# Antibody substitutions at the surface of an acyl carrier protein

Target, an acyl carrier protein from Propionibacteriaceae: MASTEEIRVDLAEIVNDVAGVAAEDVQLDKSFVDDLGVDSLSMVEIIYACEDKFGVSIPDEDSKNLKTVGDAVAYIERAQA

Starting antibody Fv, heavy and light chains: VH: QVQLVQSGAEVKKPGSSVKVSCKASGGSISDYLISWVRQAPGQGLEWMGWIIAKHGKKNYAQKFQGRVIITADESSNTAYMELNSLKSEDTAVYYCAKSGPYGSFFGGGSKGKFEEIWGQGTMVTVSS VL: DIVLTQTPLSLPVSLGDQASISCRSSQSLLNSNGNTYLHWYLQKPGQSPKLLIYKVSNRASGVPDRFSGSGSGTDFTLKISRVEAEDLGVYFCSQINDDLQLTFGAGTKLELK

This is the structural model for those sequences.
Amino acid sequence: MASTEEIRVDLAEIVNDVAGVAAEDVQLDKSFVDDLGVDSLSMVEIIYACEDKFGVSIPDEDSKNLKTVGDAVAYIERAQA
Amino acid sequence: QVQLVQSGAEVKKPGSSVKVSCKASGGSISDYLISWVRQAPGQGLEWMGWIIAKHGKKNYAQKFQGRVIITADESSNTAYMELNSLKSEDTAVYYCAKSGPYGSFFGGGSKGKFEEIWGQGTMVTVSS
Amino acid sequence: DIVLTQTPLSLPVSLGDQASISCRSSQSLLNSNGNTYLHWYLQKPGQSPKLLIYKVSNRASGVPDRFSGSGSGTDFTLKISRVEAEDLGVYFCSQINDDLQLTFGAGTKLELK
């Protein structure tokens, strides 16, 4: 069971690899679109990597509700439980 | 050397279905995006949809929503496109294309180079 | 749907000519992260399409440097500095937008005079 911070760090690496956003900018309160400038194509790649890395399922209905980094981390925490 | 080999030509009646296969050799479909594109005789290219084989995430062109089913089987290294309720205007060559890998599914990303290869095409003729 | 309009539809050339093909989009192709997913393909007679240029100006692997792409917003150009016989065929531009929908231009046939 990964901690909130362990998940955030791994997610920040994914966001950096896919979208080129500095990993230190990927903080829980940041919006993927409005703060980090992640486009829809990059979100497809990020969701794919999250499903693989964390062993979770993120259907389209759930992924569109993941507006902030914190939303994504919370979702992953719940899905791993 | 990676190749995509598609199933052979088919002749179908209106109202029936067709399922075209696209098998990768020399490389895996895992971590790649597989797109389906068709070309009616003498016409341009028309995108139908894509699938990311690992986890099965997919997206369809709006025109084909409800008629097309795109699937992938990682164990056989094969993607499939099924088109239902065939009409004569569905007569076309159907192509699969493999692009990526992850980080470059669409030609984007900060790290990887975009790669894309196409299958040889499958002629589907719909006639009564 | 985003419409890509290619001009000309047919481009007769002599070998060694410079060729220029236009692709115009009905909407700006500039995404929120500054990327533009505008690609160019060549389809030779009897063959599958082959990627030439991705993201406006990046040559795909194995594509000669006589091919170049440029443009921004709604207006994009593919140039061939010196046409060779192997360059003949139909050129397509393509785009993918934030709705994850992909469209192609109608094609430009590069052919000998």

The site is largely helical and acidic. Target Leu41, Val44 and Tyr48 form a hydrophobic strip, with Asp17, Asp39, Ser40, Glu45 and Asp60 around it. Numbering runs sequentially along each chain. All structures and outcomes are computed, so they are predictions of binding, not measurements. Each mutant is built from and compared with the incumbent, the best design so far.

## The light-chain face and nearby heavy-chain loops

Mutant 1 changes heavy-chain aspartate 31 to alanine, heavy-chain glycine 103 to asparagine and light-chain leucine 100 to phenylalanine. The modelled interaction gets stronger, and this becomes the incumbent. Phe100, in CDR-L3, covers target Ser40, Leu41 and Val44 as leucine did, but offers a broader hydrophobic face. Ala31 gives up a hydrogen bond to target Tyr48, and Asn103 only grazes the target where glycine's backbone bonded to Glu45. The ring is a plausible source of the gain, though this mutant does not isolate it.

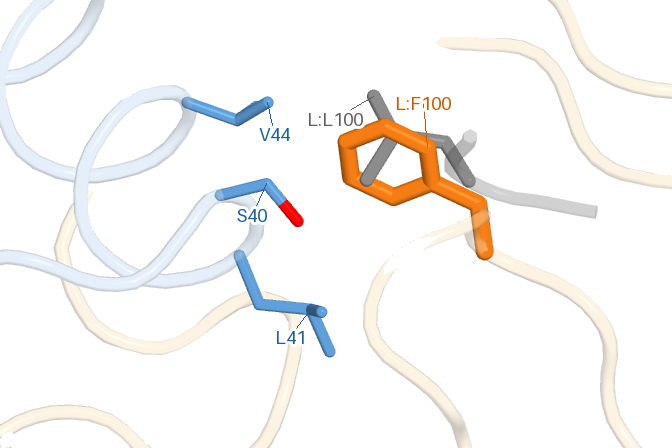
Light-chain leucine 100 to phenylalanine beside target Ser40, Leu41 and Val44, with the old side chain gray, the new one orange and target residues blue. Only one of the repeated predictions is pictured each time, with dashes for its possible hydrogen bonds; the discussion ignores those that don't recur across predictions.

Mutant 2 changes heavy-chain glycine 108 to aspartate, light-chain asparagine 33 to histidine and light-chain aspartate 98 to arginine. The modelled interaction gets much weaker, with no reliable placement of the antibody. All three original residues made hydrogen bonds: Gly108 to target Glu45, Asn33 to Ala19, Gly37 and Ser42, and Asp98 to Ser40. An aspartate near Glu45 may be repelled, but any of the three could be responsible.

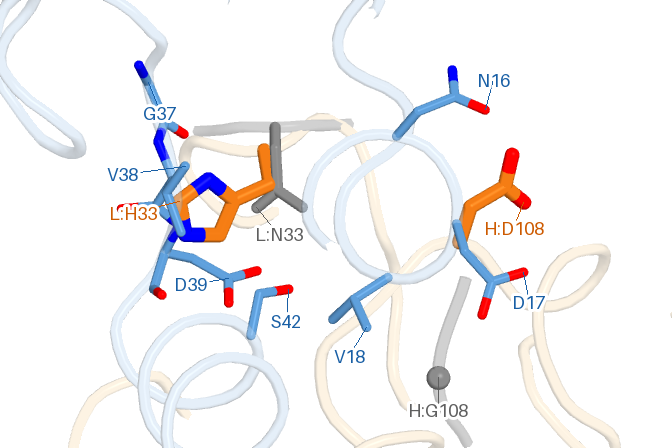
Light-chain asparagine 33 to histidine and heavy-chain glycine 108 to aspartate, overlaid on the incumbent's pose near target Val18, Gly37, Asp39 and Ser42.

Mutant 3 returns light-chain phenylalanine 100 to leucine. The modelled interaction weakens sharply, and the pose becomes uncertain. This isolates the ring's value in the current background, probably as fuller coverage of target Leu41 and Val44.

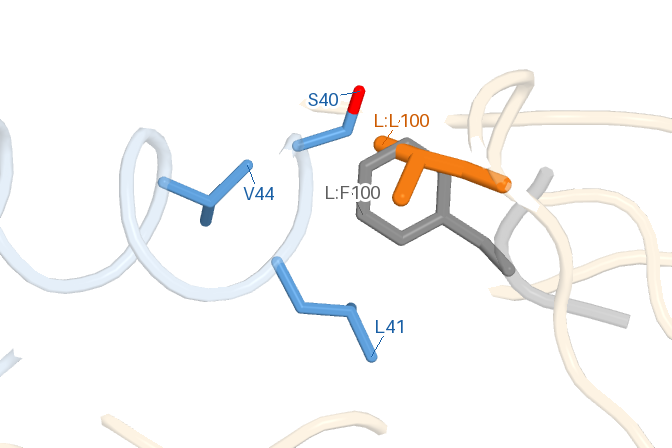
Light-chain phenylalanine 100 to leucine beside target Ser40, Leu41 and Val44.

## CDR-H2 and CDR-H3 along the helix

Mutant 4 combines heavy-chain tyrosine 102 to leucine, heavy-chain glycine 107 to tyrosine and light-chain isoleucine 96 to methionine. The modelled interaction is far weaker, and no dependable pose emerges. Tyr102 lay against target Tyr48, Ala49 and Asp52, and Ile96 against Leu41. Gly107 only brushed Glu45, but a ring there could crowd the loop.

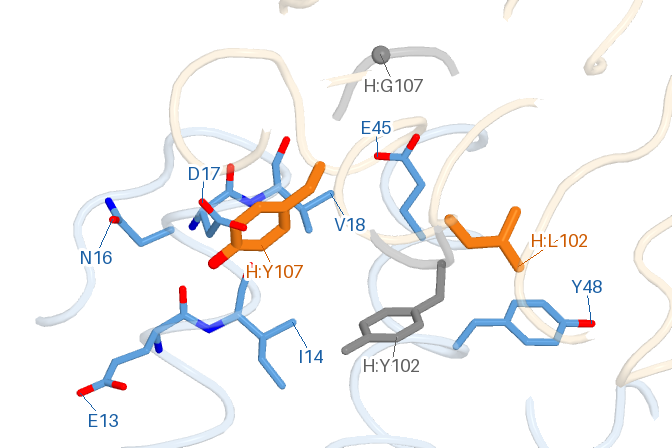
Heavy-chain glycine 107 to tyrosine and tyrosine 102 to leucine, overlaid on the incumbent's pose near target Asp17, Val18, Glu45 and Tyr48.

In mutant 5, heavy-chain lysine 57 and glycine 107 both change to asparagine. The modelled interaction gets much weaker, leaving the binding mode unresolved. Neutral asparagine cannot replace Lys57's salt bridge to target Asp60, and position 107 again loses glycine's flexibility. Either could matter.

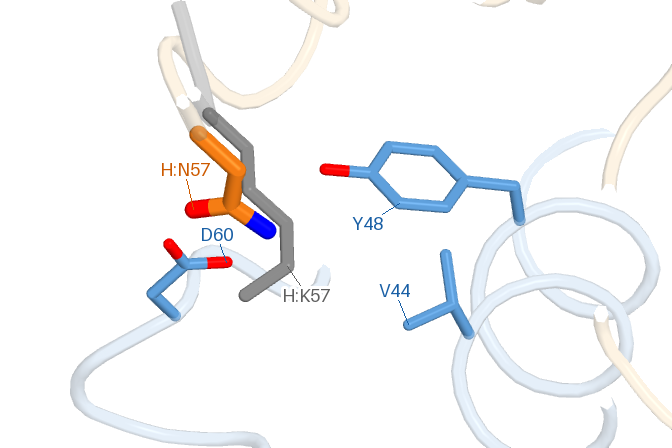
Heavy-chain lysine 57 to asparagine, overlaid on the incumbent's pose near target Val44, Tyr48 and Asp60.

Mutant 6 changes only heavy-chain phenylalanine 105 to tyrosine. The modelled interaction becomes far weaker, without a trustworthy pose. Phe105 rested on target Val44, Glu45 and Tyr48 while its backbone bonded to Glu45. The added hydroxyl may lack room or a polar partner.

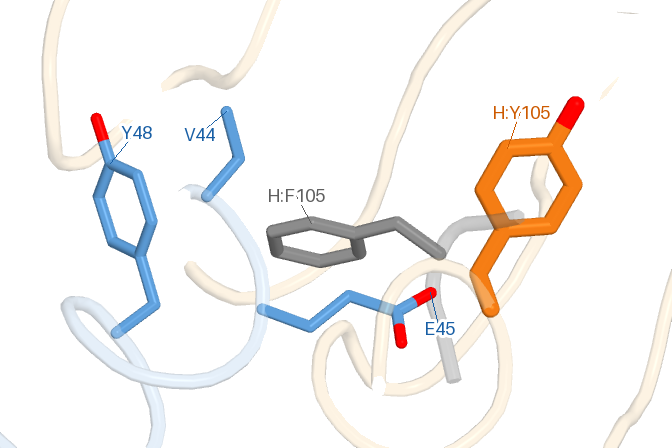
Heavy-chain phenylalanine 105 to tyrosine, overlaid on the incumbent's pose near target Val44, Glu45 and Tyr48.

Mutant 7 pairs heavy-chain phenylalanine 105 to tyrosine with isoleucine 52 to leucine and glycine 112 to arginine in the same chain. Again the modelled interaction is much weaker and the placement doubtful. Ile52 made only glancing contact with target Val44 and Tyr48, and Gly112 had no consistent partner. Tyr105 alone could account for the loss, so little is learned about the other two.

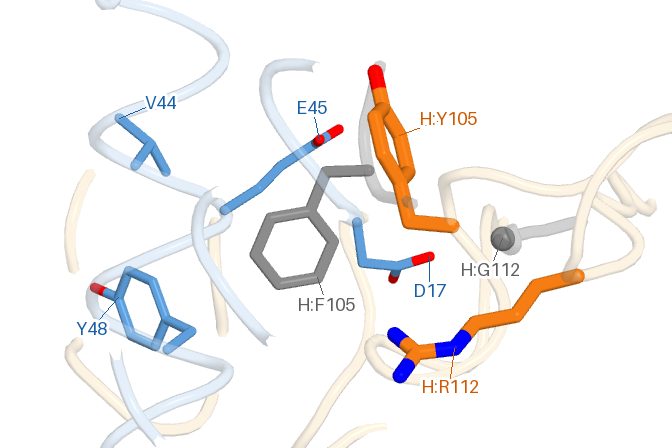
Heavy-chain phenylalanine 105 to tyrosine and glycine 112 to arginine, overlaid on the incumbent's pose near target Asp17, Val44, Glu45 and Tyr48.

## The tip of CDR-H3 and the flanking polar contacts

Mutant 8 takes heavy-chain glycine 108 to asparagine. The modelled interaction weakens greatly, and the antibody cannot be placed with confidence. Gly108 bonded to target Glu45 through its backbone. Since asparagine is uncharged, crowding or a changed backbone shape is the likelier cause.

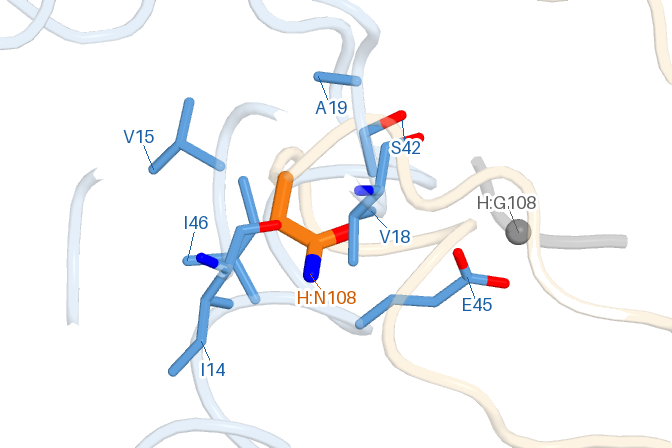
Heavy-chain glycine 108 to asparagine, overlaid on the incumbent's pose near target Val18, Ser42, Glu45 and Ile46.

With heavy-chain serine 110 to threonine, in mutant 9, the modelled interaction gets much weaker. The backbone hydrogen bond to target Asp17 survives, but heavy-chain Leu-sized room is not the evident problem: the losses lie elsewhere, with heavy-chain Phe105 and Phe106 leaving target Val44 and heavy-chain Lys57 no longer resting on Asp60. The extra methyl may shift the loop, though the local contacts do not explain the result.

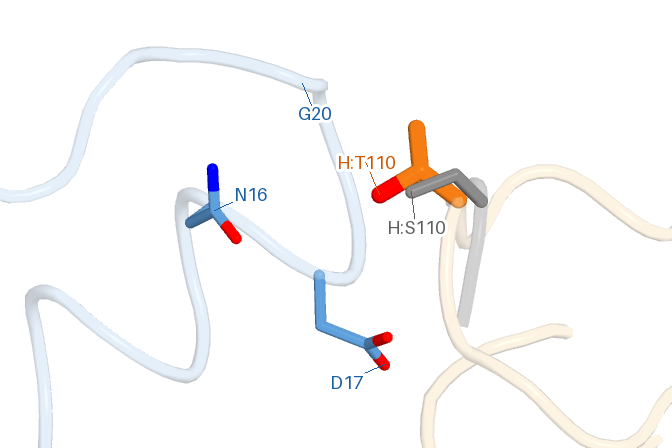
Heavy-chain serine 110 to threonine beside target Asn16, Asp17 and Gly20.

Mutant 10 changes heavy-chain phenylalanine 106 to tyrosine. The modelled interaction is far weaker, with an uncertain pose. Phe106 sat against target Leu41, Val44 and Glu45, a largely nonpolar spot where burying a hydroxyl is probably costly.

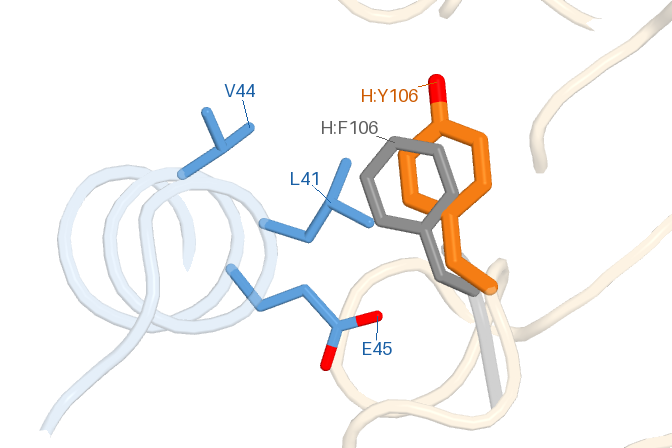
Heavy-chain phenylalanine 106 to tyrosine beside target Leu41, Val44 and Glu45.

Mutant 11 joins heavy-chain glycine 112 to valine with light-chain asparagine 35 to leucine. A much weaker modelled interaction results, and no clear pose remains. Leucine cannot make Asn35's hydrogen bond to target Ser42. Gly112 had no regular contact, but valine there could constrain CDR-H3.

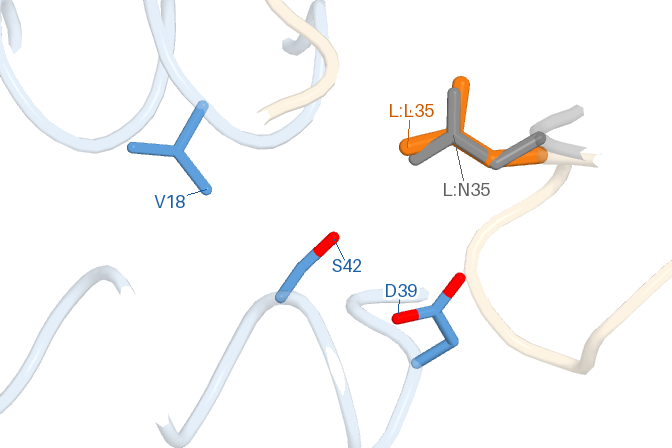
Light-chain asparagine 35 to leucine, overlaid on the incumbent's pose near target Val18, Asp39 and Ser42.

Mutant 12 changes heavy-chain lysine 54 to histidine and histidine 55 to glutamine. The modelled interaction weakens markedly, and the complex is poorly defined. Lys54 formed a salt bridge with target Glu51, while His55 hydrogen-bonded to Glu51 and lay against Tyr48. The new pair probably offers this acidic edge less charge and less flat surface.

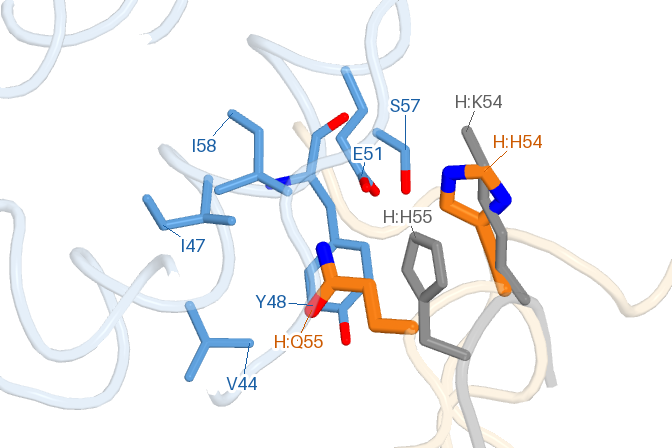
Heavy-chain histidine 55 to glutamine and lysine 54 to histidine, overlaid on the incumbent's pose near target Tyr48, Glu51 and Ile58.

Mutant 13 changes heavy-chain glycine 108 to methionine. The modelled interaction gets far weaker, and no settled pose is found. A nonpolar side chain thus fares as badly as a polar one, suggesting that the approach to target Glu45 depends on glycine's small size or flexibility.

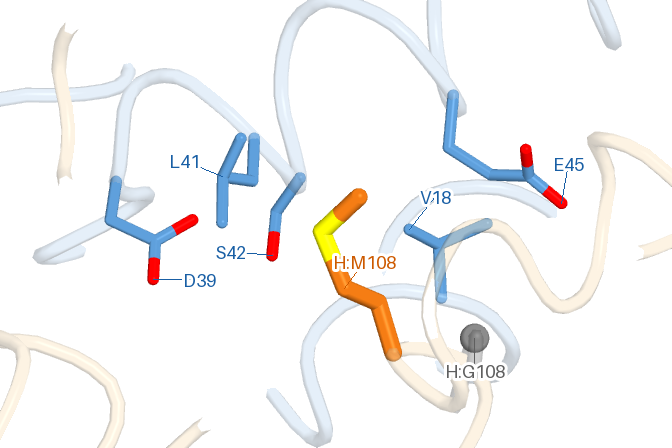
Heavy-chain glycine 108 to methionine near target Val18, Leu41, Ser42 and Glu45.

## Around target Glu45 and Tyr48

Mutant 14 carries heavy-chain phenylalanine 105 to proline, heavy-chain glycine 108 to aspartate and light-chain isoleucine 96 to leucine. The modelled interaction is much weaker and the pose unreliable. Proline has no backbone NH to donate to target Glu45, and aspartate again displaces Gly108. Any effect of reshaping Ile96's contact with target Leu41 is masked.

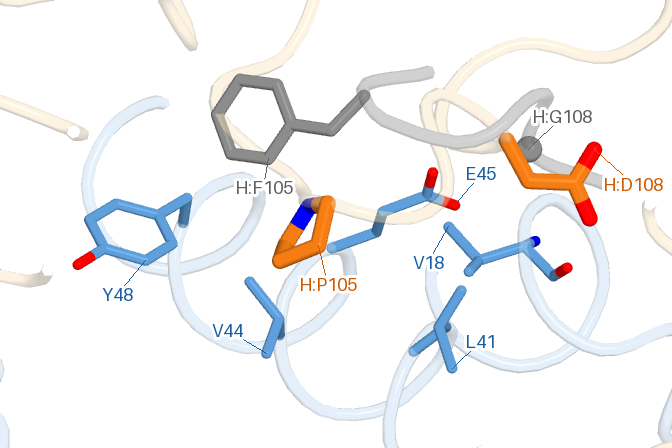
Heavy-chain phenylalanine 105 to proline and glycine 108 to aspartate, overlaid on the incumbent's pose near target Leu41, Val44, Glu45 and Tyr48.

Mutant 15 changes heavy-chain phenylalanine 105 to leucine. The modelled interaction gets stronger, making this the incumbent. Leu105 no longer reaches target Val44, but keeps the backbone bond to Glu45 and the packing against Glu45 and Tyr48. Heavy-chain Ser110 also gains a hydrogen bond to target Asp17. A somewhat smaller nonpolar side chain may let the loop seat better, consistent with the loss seen for tyrosine.

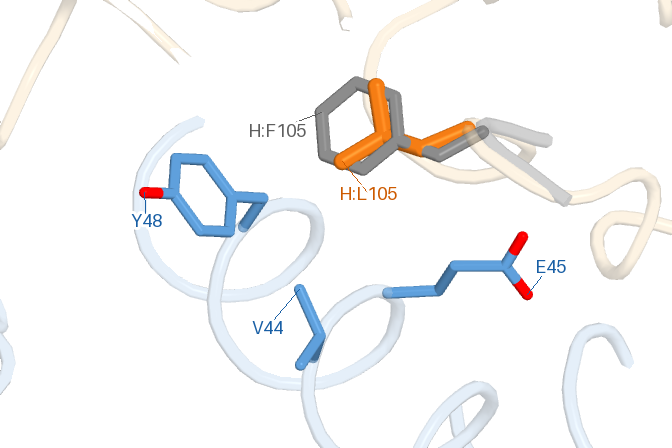
Heavy-chain phenylalanine 105 to leucine beside target Val44, Glu45 and Tyr48.

Mutant 16 changes heavy-chain tyrosine 102 to alanine and light-chain aspartate 98 to leucine. The modelled interaction strengthens, and both substitutions are carried forward. Ala102 still touches target Tyr48 but leaves Ala49 and Asp52. Leu98 gives up aspartate's side-chain hydrogen bonds to target Ser40, keeps the backbone bond, and now lies against Asp39, where two negative charges had been close. Light-chain Asn35 gains a bond to the backbone of target Val18. Relief of repulsion is a reasonable explanation, but neither substitution is tested alone.

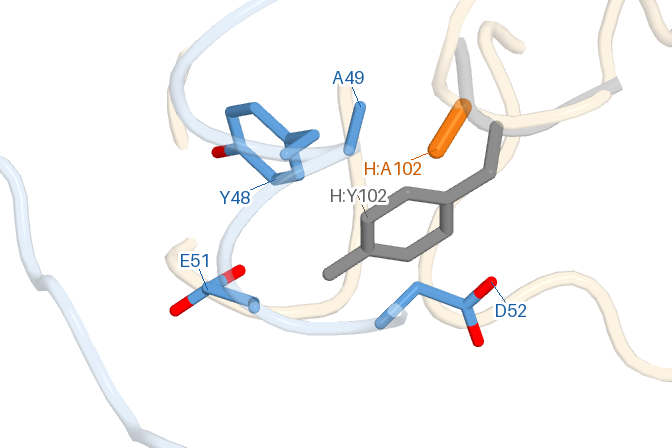
Heavy-chain tyrosine 102 to alanine near target Tyr48, Ala49, Glu51 and Asp52.

Mutant 17 changes heavy-chain asparagine 103 to lysine, leucine 105 to valine and glycine 109 to tyrosine. The modelled interaction gets much weaker. Lys103 trades a hydrogen bond to target Asp17 for a salt bridge to Asp52, and Tyr109 adds packing against Asp17, Val18 and Ala49. However, the shorter Val105 loses its packing on Glu45 and Tyr48, and heavy-chain Ser110 and Lys111 each lose a backbone bond to Asp17. The new contacts apparently do not repay these losses.

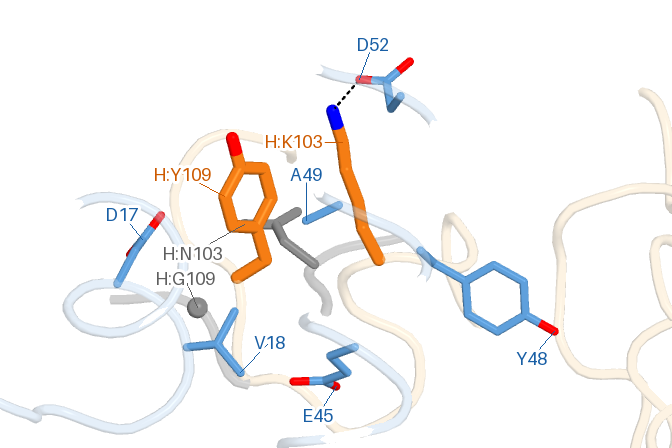
Heavy-chain asparagine 103 to lysine and glycine 109 to tyrosine near target Asp17, Val18, Tyr48, Ala49 and Asp52.

## The resulting interface

The best design is mutant 16: VH: QVQLVQSGAEVKKPGSSVKVSCKASGGSISAYLISWVRQAPGQGLEWMGWIIAKHGKKNYAQKFQGRVIITADESSNTAYMELNSLKSEDTAVYYCAKSGPANSLFGGGSKGKFEEIWGQGTMVTVSS VL: DIVLTQTPLSLPVSLGDQASISCRSSQSLLNSNGNTYLHWYLQKPGQSPKLLIYKVSNRASGVPDRFSGSGSGTDFTLKISRVEAEDLGVYFCSQINLDFQLTFGAGTKLELK

It differs from the start by heavy-chain Ala31, Ala102, Asn103 and Leu105 and light-chain Leu98 and Phe100. Its modelled interaction is far stronger than the starting one, and its interface is predicted with confidence.

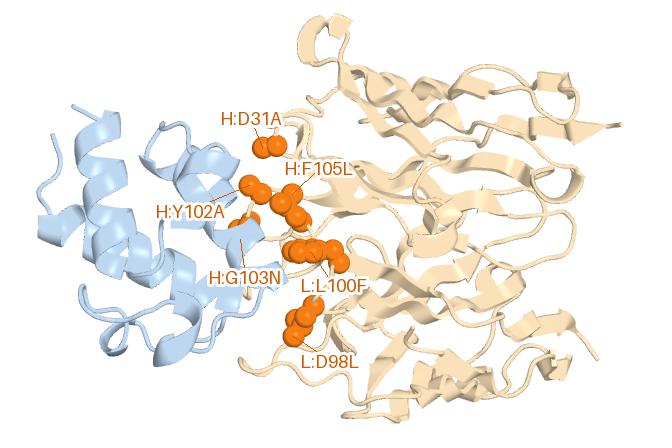
The final complex, with the target pale blue, the antibody pale orange and side chains that differ from the start as orange spheres.

The predictions favor nonpolar cover for target Leu41, Val44 and Tyr48: phenylalanine at light-chain 100 and heavy-chain 106, and leucine at heavy-chain 105. Target Glu45 is held by the backbone of heavy-chain 105 to 108, with glycine preferred at 108, and target Asp17 by heavy-chain Asn103, Ser110 and Lys111.

At the edges, the best model sets heavy-chain Lys54, His55 and Lys57 against target Glu51 and Asp60, and light-chain Asn31, Asn33 and Asn35 against target Asp39 and Ser42. It also has an uncharged residue at light-chain 98, although the evidence for these edge positions comes from combined substitutions or contacts alone. The predictions argue against hydroxyls on the rings at heavy-chain 105 and 106, side chains at heavy-chain 108, and even the small step to threonine at heavy-chain 110.